Designing a minibinder against inorganic pyrophosphatase

Our target is inorganic pyrophosphatase, the enzyme that splits pyrophosphate into phosphate. The site we are looking at is built mostly of loops and strands, and is rich in charged side chains.

The target sequence is: MAAYDAIIEIPKGSHNKYEVDHETGRVFLDRVLFTSFVYPTDYGFFENTLGLDGDPVDVLVLLEYPLFPGVGVSVRPVAVFNMTDDGGSDAKVIAVPAKDPRWAHIQDIDDIPESTRKEIEHFFEHYKDLEPGKWVKTEGWQNAAAAEQIVLDGIEKLKVEGH

We start from this helical minibinder of 71 residues: SEELLREADRTAANPDLDLKETRRGLYRIWNEAIERGLATEESFDRLVRLLRRHGGSERVVALMRRELERQ

In silico complex, binder last:
Amino acid sequence: MAAYDAIIEIPKGSHNKYEVDHETGRVFLDRVLFTSFVYPTDYGFFENTLGLDGDPVDVLVLLEYPLFPGVGVSVRPVAVFNMTDDGGSDAKVIAVPAKDPRWAHIQDIDDIPESTRKEIEHFFEHYKDLEPGKWVKTEGWQNAAAAEQIVLDGIEKLKVEGH
Amino acid sequence: SEELLREADRTAANPDLDLKETRRGLYRIWNEAIERGLATEESFDRLVRLLRRHGGSERVVALMRRELERQ
């Protein structure tokens, strides 16, 4: 499975929604979560990708220790978490560190512990509950092949539109 | 054209949207305009300014320019 570079925006355990400016790399506080929830994984985006919504492809990175906002990490896609929210369809690629053999046992969705998958589902389904007019409906999971294809499509879309 | 600009201004001014939500909303408005053949230089210029103000990338701006030209 090929590796791809991701930029971390929000460390696991954060109440703060940081955003890395895609052009400059500068980190901003976008807002603080309205609930007592924290991000269940490191969250960011794949560098040099363009998703269908006009932003880079989103990633949740499974890590033992959270990274600082703005840190780059080489990752392998292993699953997709799909959802729909008040802004439309949304897909989150799940990935693991590509260069850490302690994560080699995670190759595909079935290797991700059920409790981890349920924690991710629960967080995204509910983290907007206290925000008026916002909602999330979870749509299920896809495998590592689908995850890698999303990243590859995002890379290709950026190349075609850049030329 | 005027409808698109008003909708874009409302999206950008909505205090309930975070940066990513704002960009997604603006890009959705643009895609609707392109699909309906209603995109203009004026709507392009306005949406680009709003996107840049909300952290939009120059690569998205380039994509939008080409989409307008193909319309």

Every structure and binding verdict here comes from prediction, and none from measurement. Each trial mutates the best design so far, which we call the reference, and is compared with it. Mutations are always in the binder.

Trial 1. Arg23Ala is predicted to be strongly deleterious. In the reference, this arginine on the binder's second helix forms salt bridges with the target's Glu19 and Asp55. Alanine has neither the reach nor the charge, and the variant cannot be placed on the target with confidence. We infer that these bridges help anchor the helix, and we keep the arginine.

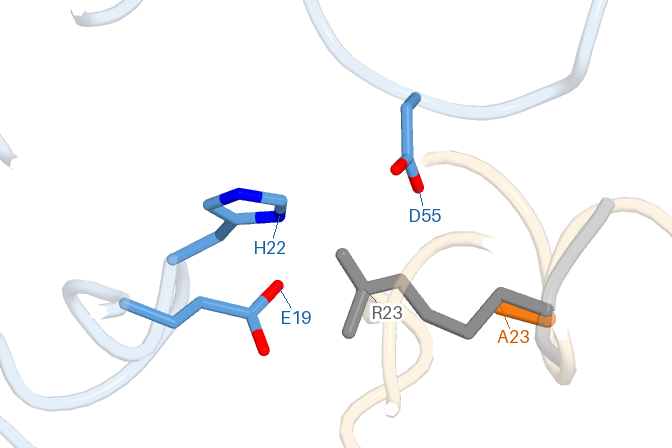
Arg23Ala, laid onto the earlier design's pose near target Glu19, His22 and Asp55, with the old side chain gray, the new one orange and the target's residues blue. These views use one predicted model apiece and draw its polar contacts as dashes; the discussion ignores those that don't recur across predictions.

Trial 2. Tyr27Phe is expected to enhance affinity. One turn further along the same helix, either ring rests against the target's Asp53 and Gly54. Only the hydroxyl is removed, and the unchanged contacts do not explain the gain. This variant becomes the reference.

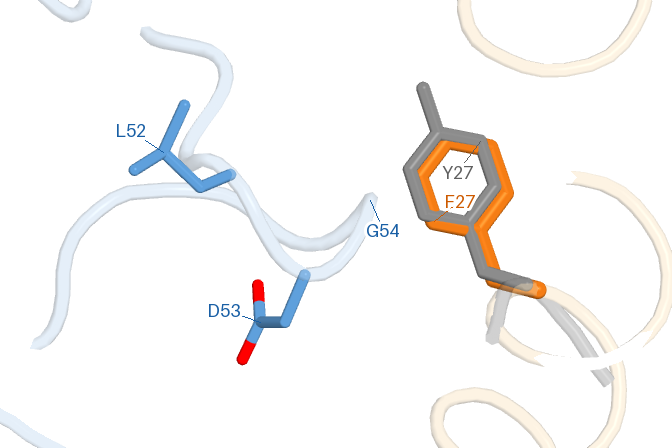
Tyr27Phe beside target Leu52, Asp53 and Gly54.

Trial 3. Pro15Tyr with Arg66Phe is expected to hurt considerably. The binder's loop residue Pro15 makes a backbone hydrogen bond to target Arg31, which tyrosine only grazes. On the fourth helix, Arg66 hydrogen-bonds to the backbone of target Val160 and Glu161, whereas phenylalanine merely leans on Val160. Both positions trade polar contacts for bulk, so either could be responsible. We keep neither mutation.

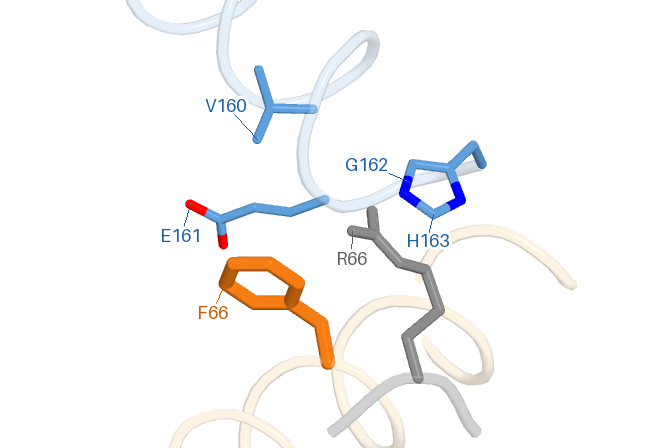
Arg66Phe near target Val160, Glu161, Gly162 and His163.

Trial 4. Asp18Ala with Arg66Gln is predicted to be very damaging. Asp18, in the binder's loop, forms a salt bridge with target Lys17 and lies against Arg31, although it is also near the like-charged Asp30. Alanine cannot make that bridge, and glutamine shortens and neutralizes the side chain at 66. No reliable binding mode emerges, so we cannot apportion the loss, and the reference stands.

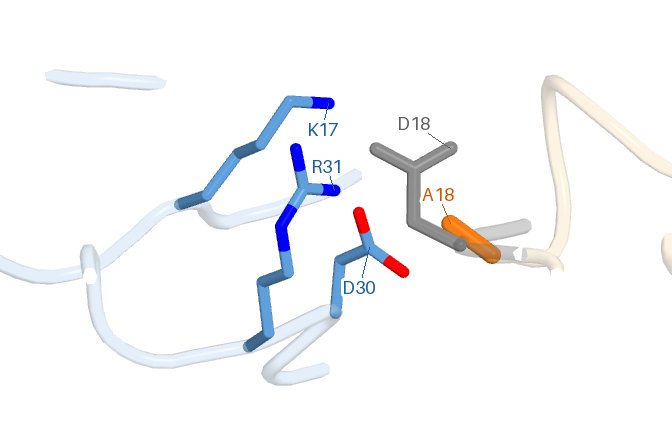
Asp18Ala with target Lys17, Asp30 and Arg31.

Trial 5. Leu17Ile with Glu58Asn is expected to reduce affinity. In the binder's loop, isoleucine gains a backbone hydrogen bond to target Arg31. On the fourth helix, asparagine keeps the glutamate's contacts with target Glu23 and adds a hydrogen bond. These gains do not account for the result, though binder Glu21 now sits near target Glu131, a possible repulsion. We drop the pair.

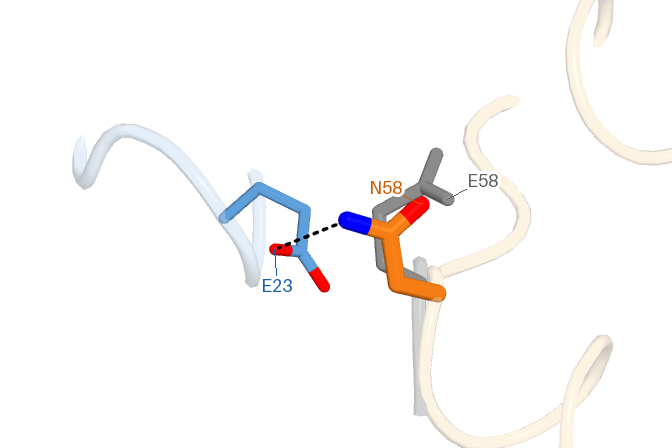
Glu58Asn next to target Glu23.

Trial 6. For Lys20His with Val60Leu, the prediction is strongly deleterious. Lys20 reaches from the binder's second helix to hydrogen-bond with target Tyr43 and form a salt bridge with Asp58. Histidine is shorter and usually uncharged. Binder Val60 sits against target Gly54, where leucine may be too large. Either change might explain why the docking becomes uncertain, and neither is kept.

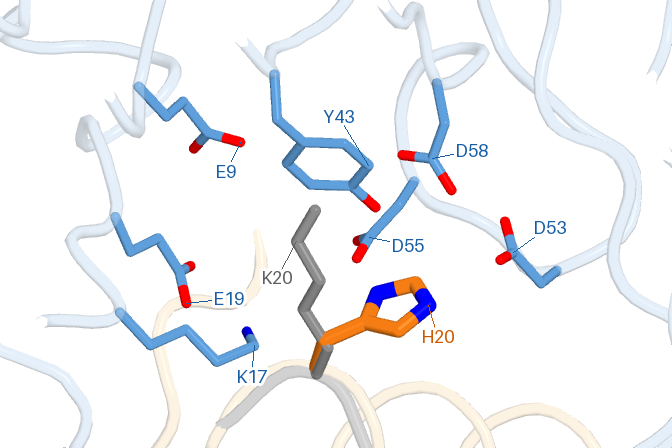
Lys20His among target Glu9, Lys17, Glu19, Tyr43, Asp53, Asp55 and Asp58.

Trial 7. Pro15Phe with Asp18Ala is expected to reduce affinity sharply. Phenylalanine lies against target Lys134 and lacks the proline's backbone bond to Arg31, while alanine gives up the bridge to target Lys17. Between them, binder Asp16 loses its backbone bonds to target Arg31 and Lys134. Binder Glu21 and Arg24 pick up salt bridges, but apparently these do not make up for the loop's weakened hold. The reference is unchanged.

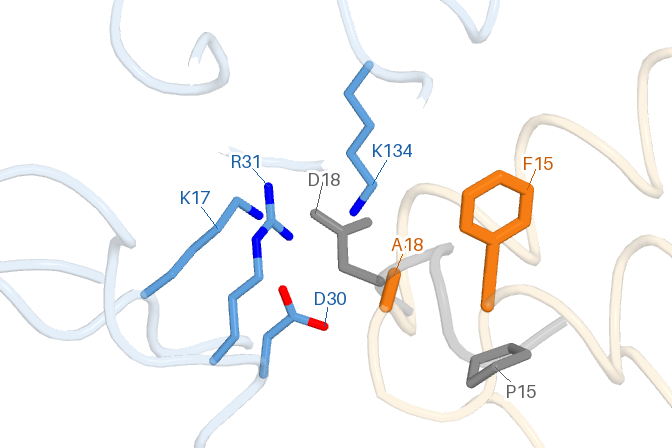
Asp18Ala and Pro15Phe near target Lys17, Asp30, Arg31 and Lys134.

Trial 8. Asp16Tyr is predicted to be beneficial. This loop position keeps its backbone hydrogen bonds to target Arg31 and Lys134, and the new ring settles against target Pro132. Aromatic rings pair well with proline, so the added packing is a plausible cause. Elsewhere the changes are mixed: binder Arg52 gains a salt bridge to target Glu23, while binder Glu21 and Glu58 acquire acidic neighbours. We carry Tyr16 forward.

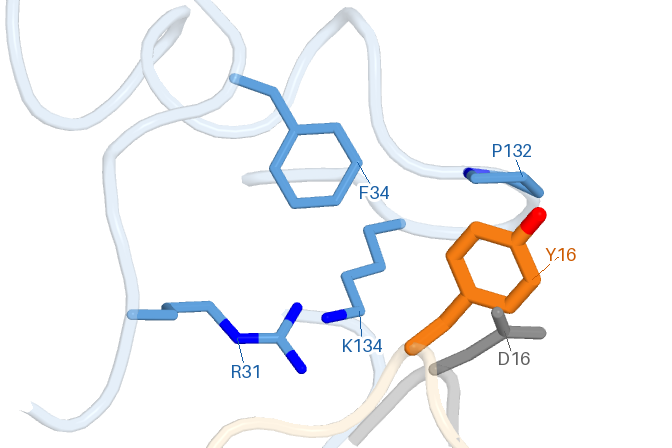
Asp16Tyr with target Arg31, Phe34, Pro132 and Lys134.

Trial 9. Lys20Leu with Arg24Pro is predicted to be severely damaging. Leucine cannot reproduce the lysine's bonds to target Tyr43 and Asp58. Binder Arg24 lies along target Asp53 and Gly87, bridges to Asp85 and hydrogen-bonds to the Gly87 backbone. Proline offers none of that polar chemistry and may also distort the second helix. The model finds no convincing placement, and we discard both mutations.

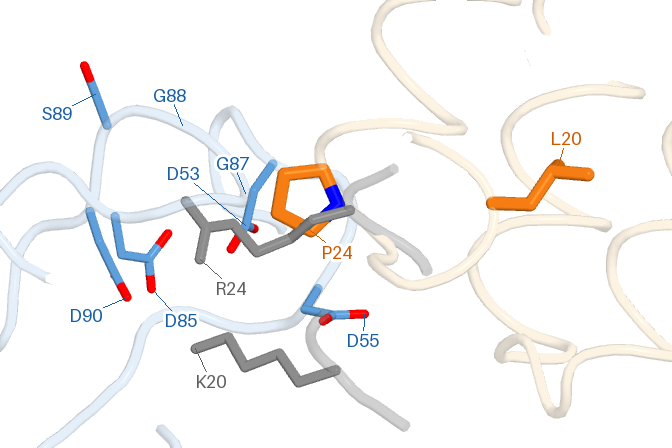
Arg24Pro and Lys20Leu near target Asp53, Asp55, Asp85, Gly87, Gly88, Ser89 and Asp90.

Trial 10. Asp18Gln with Arg24Ser is expected to hurt. Glutamine stays against target Lys17 and Arg31 and finds a hydrogen bond to Tyr127, but the salt bridge is gone. Serine hardly reaches target Asp53 and loses the arginine's links to Asp85 and Gly87. The binder's Arg52 bridge to target Glu23 also disappears. Lost charge pairing is a reasonable explanation, though we cannot assign it to one mutation, and we keep neither.

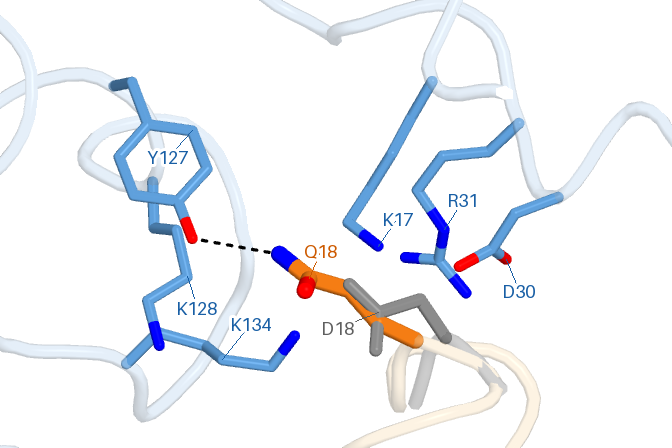
Asp18Gln among target Lys17, Asp30, Arg31, Tyr127, Lys128 and Lys134.

Trial 11. Leu17Asn with Ser57Met is predicted to be advantageous. Asparagine keeps the backbone bond that Leu17 now makes to target Arg31 and adds a hydrogen bond to Lys134. In the loop before the binder's fourth helix, serine only brushes the target, whereas the long, flexible methionine nestles against its His22, Asp55 and Pro56. Binder Tyr16 also gains contact with target Glu131. Either mutation could supply the benefit, and both enter the reference.

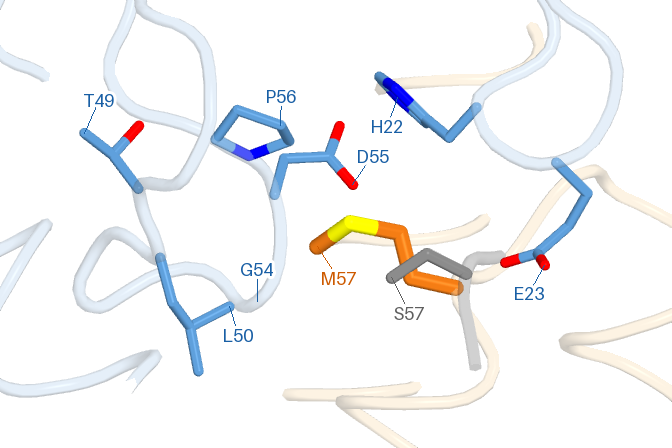
Ser57Met with target His22, Glu23, Thr49, Leu50, Gly54, Asp55 and Pro56.

Trial 12. Glu21Gln with Arg66Met is predicted to be neutral. On the second helix, glutamine gives up salt bridges to target Lys128 and Lys134, but it also escapes the like charge of Glu131, and binder Arg24 gains a bridge to target Asp90. These effects may offset one another. At 66, the arginine is scarcely engaged in this reference, and methionine is no more so. We stay with the reference.

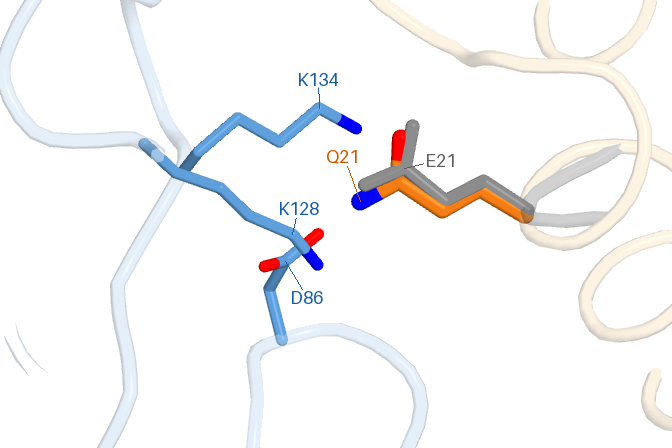
Glu21Gln near target Asp86, Lys128 and Lys134.

Trial 13. Leu63Tyr is expected to reduce affinity. Both side chains reach from the fourth helix to lie against target Glu161, so the larger ring finds no new partner. Meanwhile binder Met57 loses contact with target Asp55, suggesting that the extra bulk may disturb the nearby fit. Leucine stays.

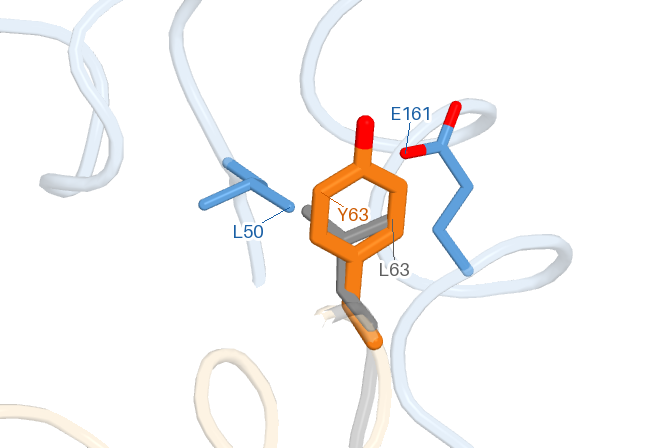
Leu63Tyr beside target Leu50 and Glu161.

Trial 14. Tyr16Asp, which restores the starting residue, is predicted to be deleterious. By now the tyrosine lies against target Phe34, Glu131 and Pro132. Aspartate loses all that packing and the backbone bond to Arg31, retaining the one to Lys134. Binder Asn17 also lets go of target Lys134. Together with trial 8, this supports a real role for the ring in the model, and we keep it.

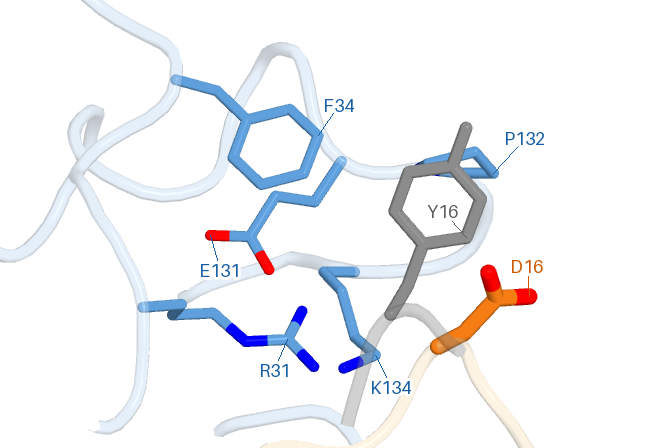
Tyr16Asp with target Arg31, Phe34, Glu131, Pro132 and Lys134.

Trial 15. Phe27Tyr, another reversion, is predicted to be tolerated, with essentially no change. Either ring still rests on target Asp53 and Gly54, although binder Tyr16 loses its backbone bond to target Arg31. The advantage of phenylalanine in trial 2 thus seems to depend on the rest of the design, and we should not make a rule against the hydroxyl. Phe27 remains.

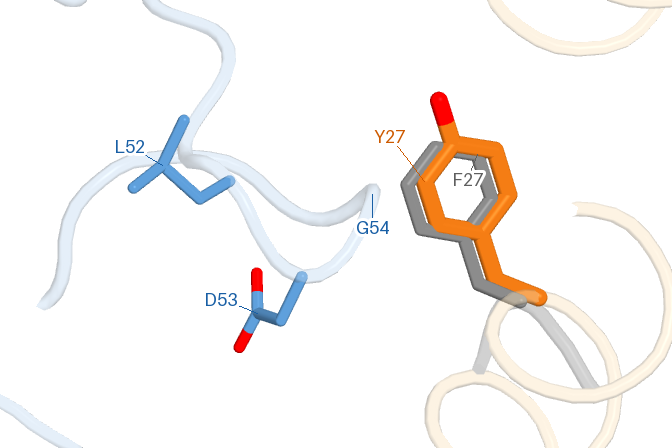
Phe27Tyr beside target Leu52, Asp53 and Gly54.

Trial 16. Arg23Tyr with Arg24Asn is expected to hurt badly. Together these arginines bridge to target Glu19, Asp55, Asp53 and Asp85. Their replacements can form hydrogen bonds but carry no charge, and the position of the binder becomes unreliable. As in trial 1, this suggests that the acidic surface needs long, positive partners. We retain both arginines.

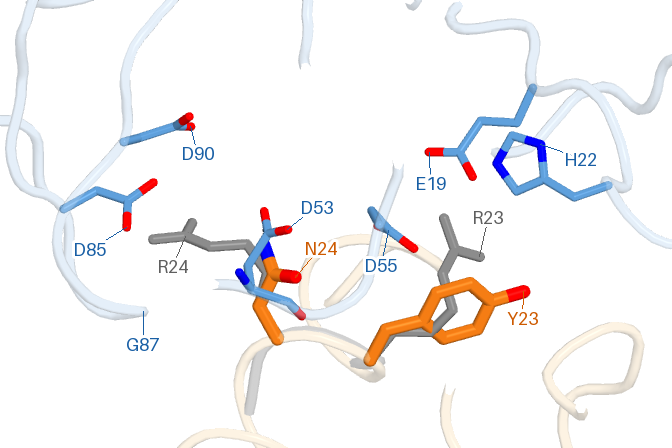
Arg24Asn and Arg23Tyr near target Glu19, His22, Asp53, Asp55, Asp85, Gly87 and Asp90.

Trial 17. Gly56Ala with Arg59Ala is expected to help. Loop position 56 has no lasting contact with the target before or after. On the fourth helix, Ala59 gives up the arginine's contact with target Leu158 but keeps Gly162. Binder Val60 now meets target Gly54, binder Ala62 meets target His163, and binder Glu21 regains its packing against target Lys134. A smaller side chain at 59 may let the helix settle closer, or alanine may stiffen the loop, but the trial cannot separate these ideas. Both mutations go forward.

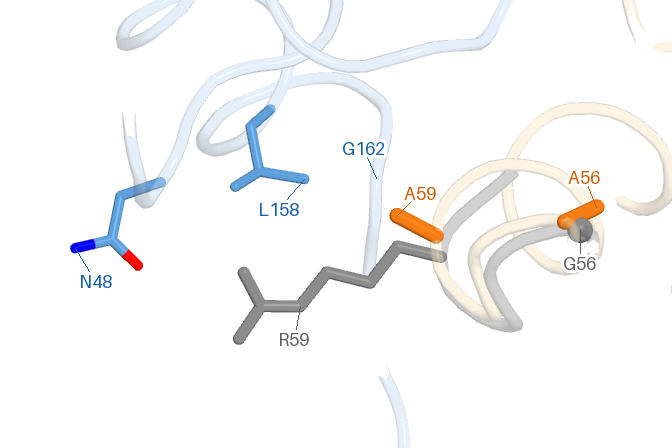
Arg59Ala and Gly56Ala near target Asn48, Leu158 and Gly162.

Trial 18. Glu58Lys is predicted to be neutral. The binder's glutamate sits near target Glu23, so we might imagine that reversing its charge would pay. Lysine does lie against Glu23 and makes a backbone hydrogen bond, but it forms no salt bridge. Relieving this like-charge pairing seems to matter little, and Glu58 stays.

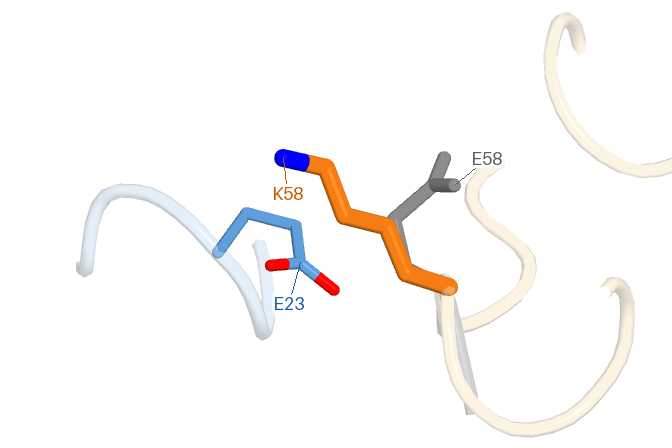
Glu58Lys next to target Glu23.

The best design overall is the one from trial 17, which carries Asp16Tyr, Leu17Asn, Tyr27Phe, Gly56Ala, Ser57Met and Arg59Ala. It is predicted to bind far better than the starting design, with a confidently modelled interface.

Its sequence is: SEELLREADRTAANPYNDLKETRRGLFRIWNEAIERGLATEESFDRLVRLLRRHGAMEAVVALMRRELERQ

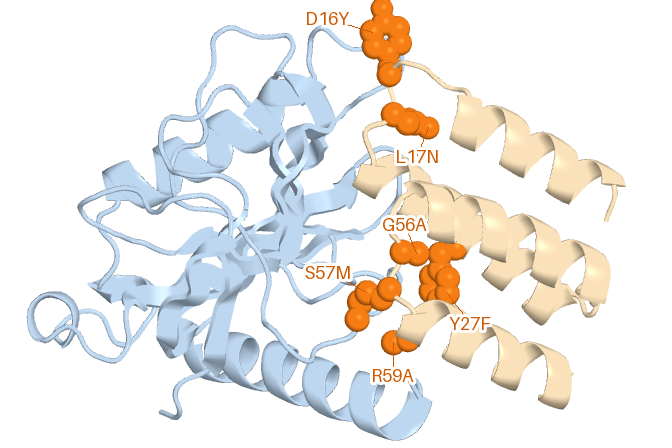
The whole final complex, with the target pale blue, the binder pale orange and the side chains that differ from the start as orange spheres.

So what does this target want? The predictions favor long, positive side chains on the binder's second helix: Lys20 for target Asp58, Arg23 for target Glu19 and Asp55, and Arg24 for target Asp53 and Asp85. Only Arg23 is tested alone, but every variant that replaces one of these is predicted to be worse.

In the loop before that helix, they favor tyrosine at 16 against target Phe34, Glu131 and Pro132. They also favor keeping binder Pro15 for its backbone bond to target Arg31, and Asp18 for its bridge to target Lys17, though that evidence comes from paired mutations. Binder Leu19, never varied, adds contact with target Glu19 and Asp30.

Around this core, either phenylalanine or tyrosine can serve at binder position 27. Asn17 with Met57 is favored as a pair, as is Ala56 with Ala59, while the charges at 21, 58 and 66 appear more negotiable. What the predictions ask us to avoid is stripping positive charge from the second helix, loosening the loop's hold on the target's Arg31 and Lys17, and putting a bulky tyrosine in place of the binder's Leu63.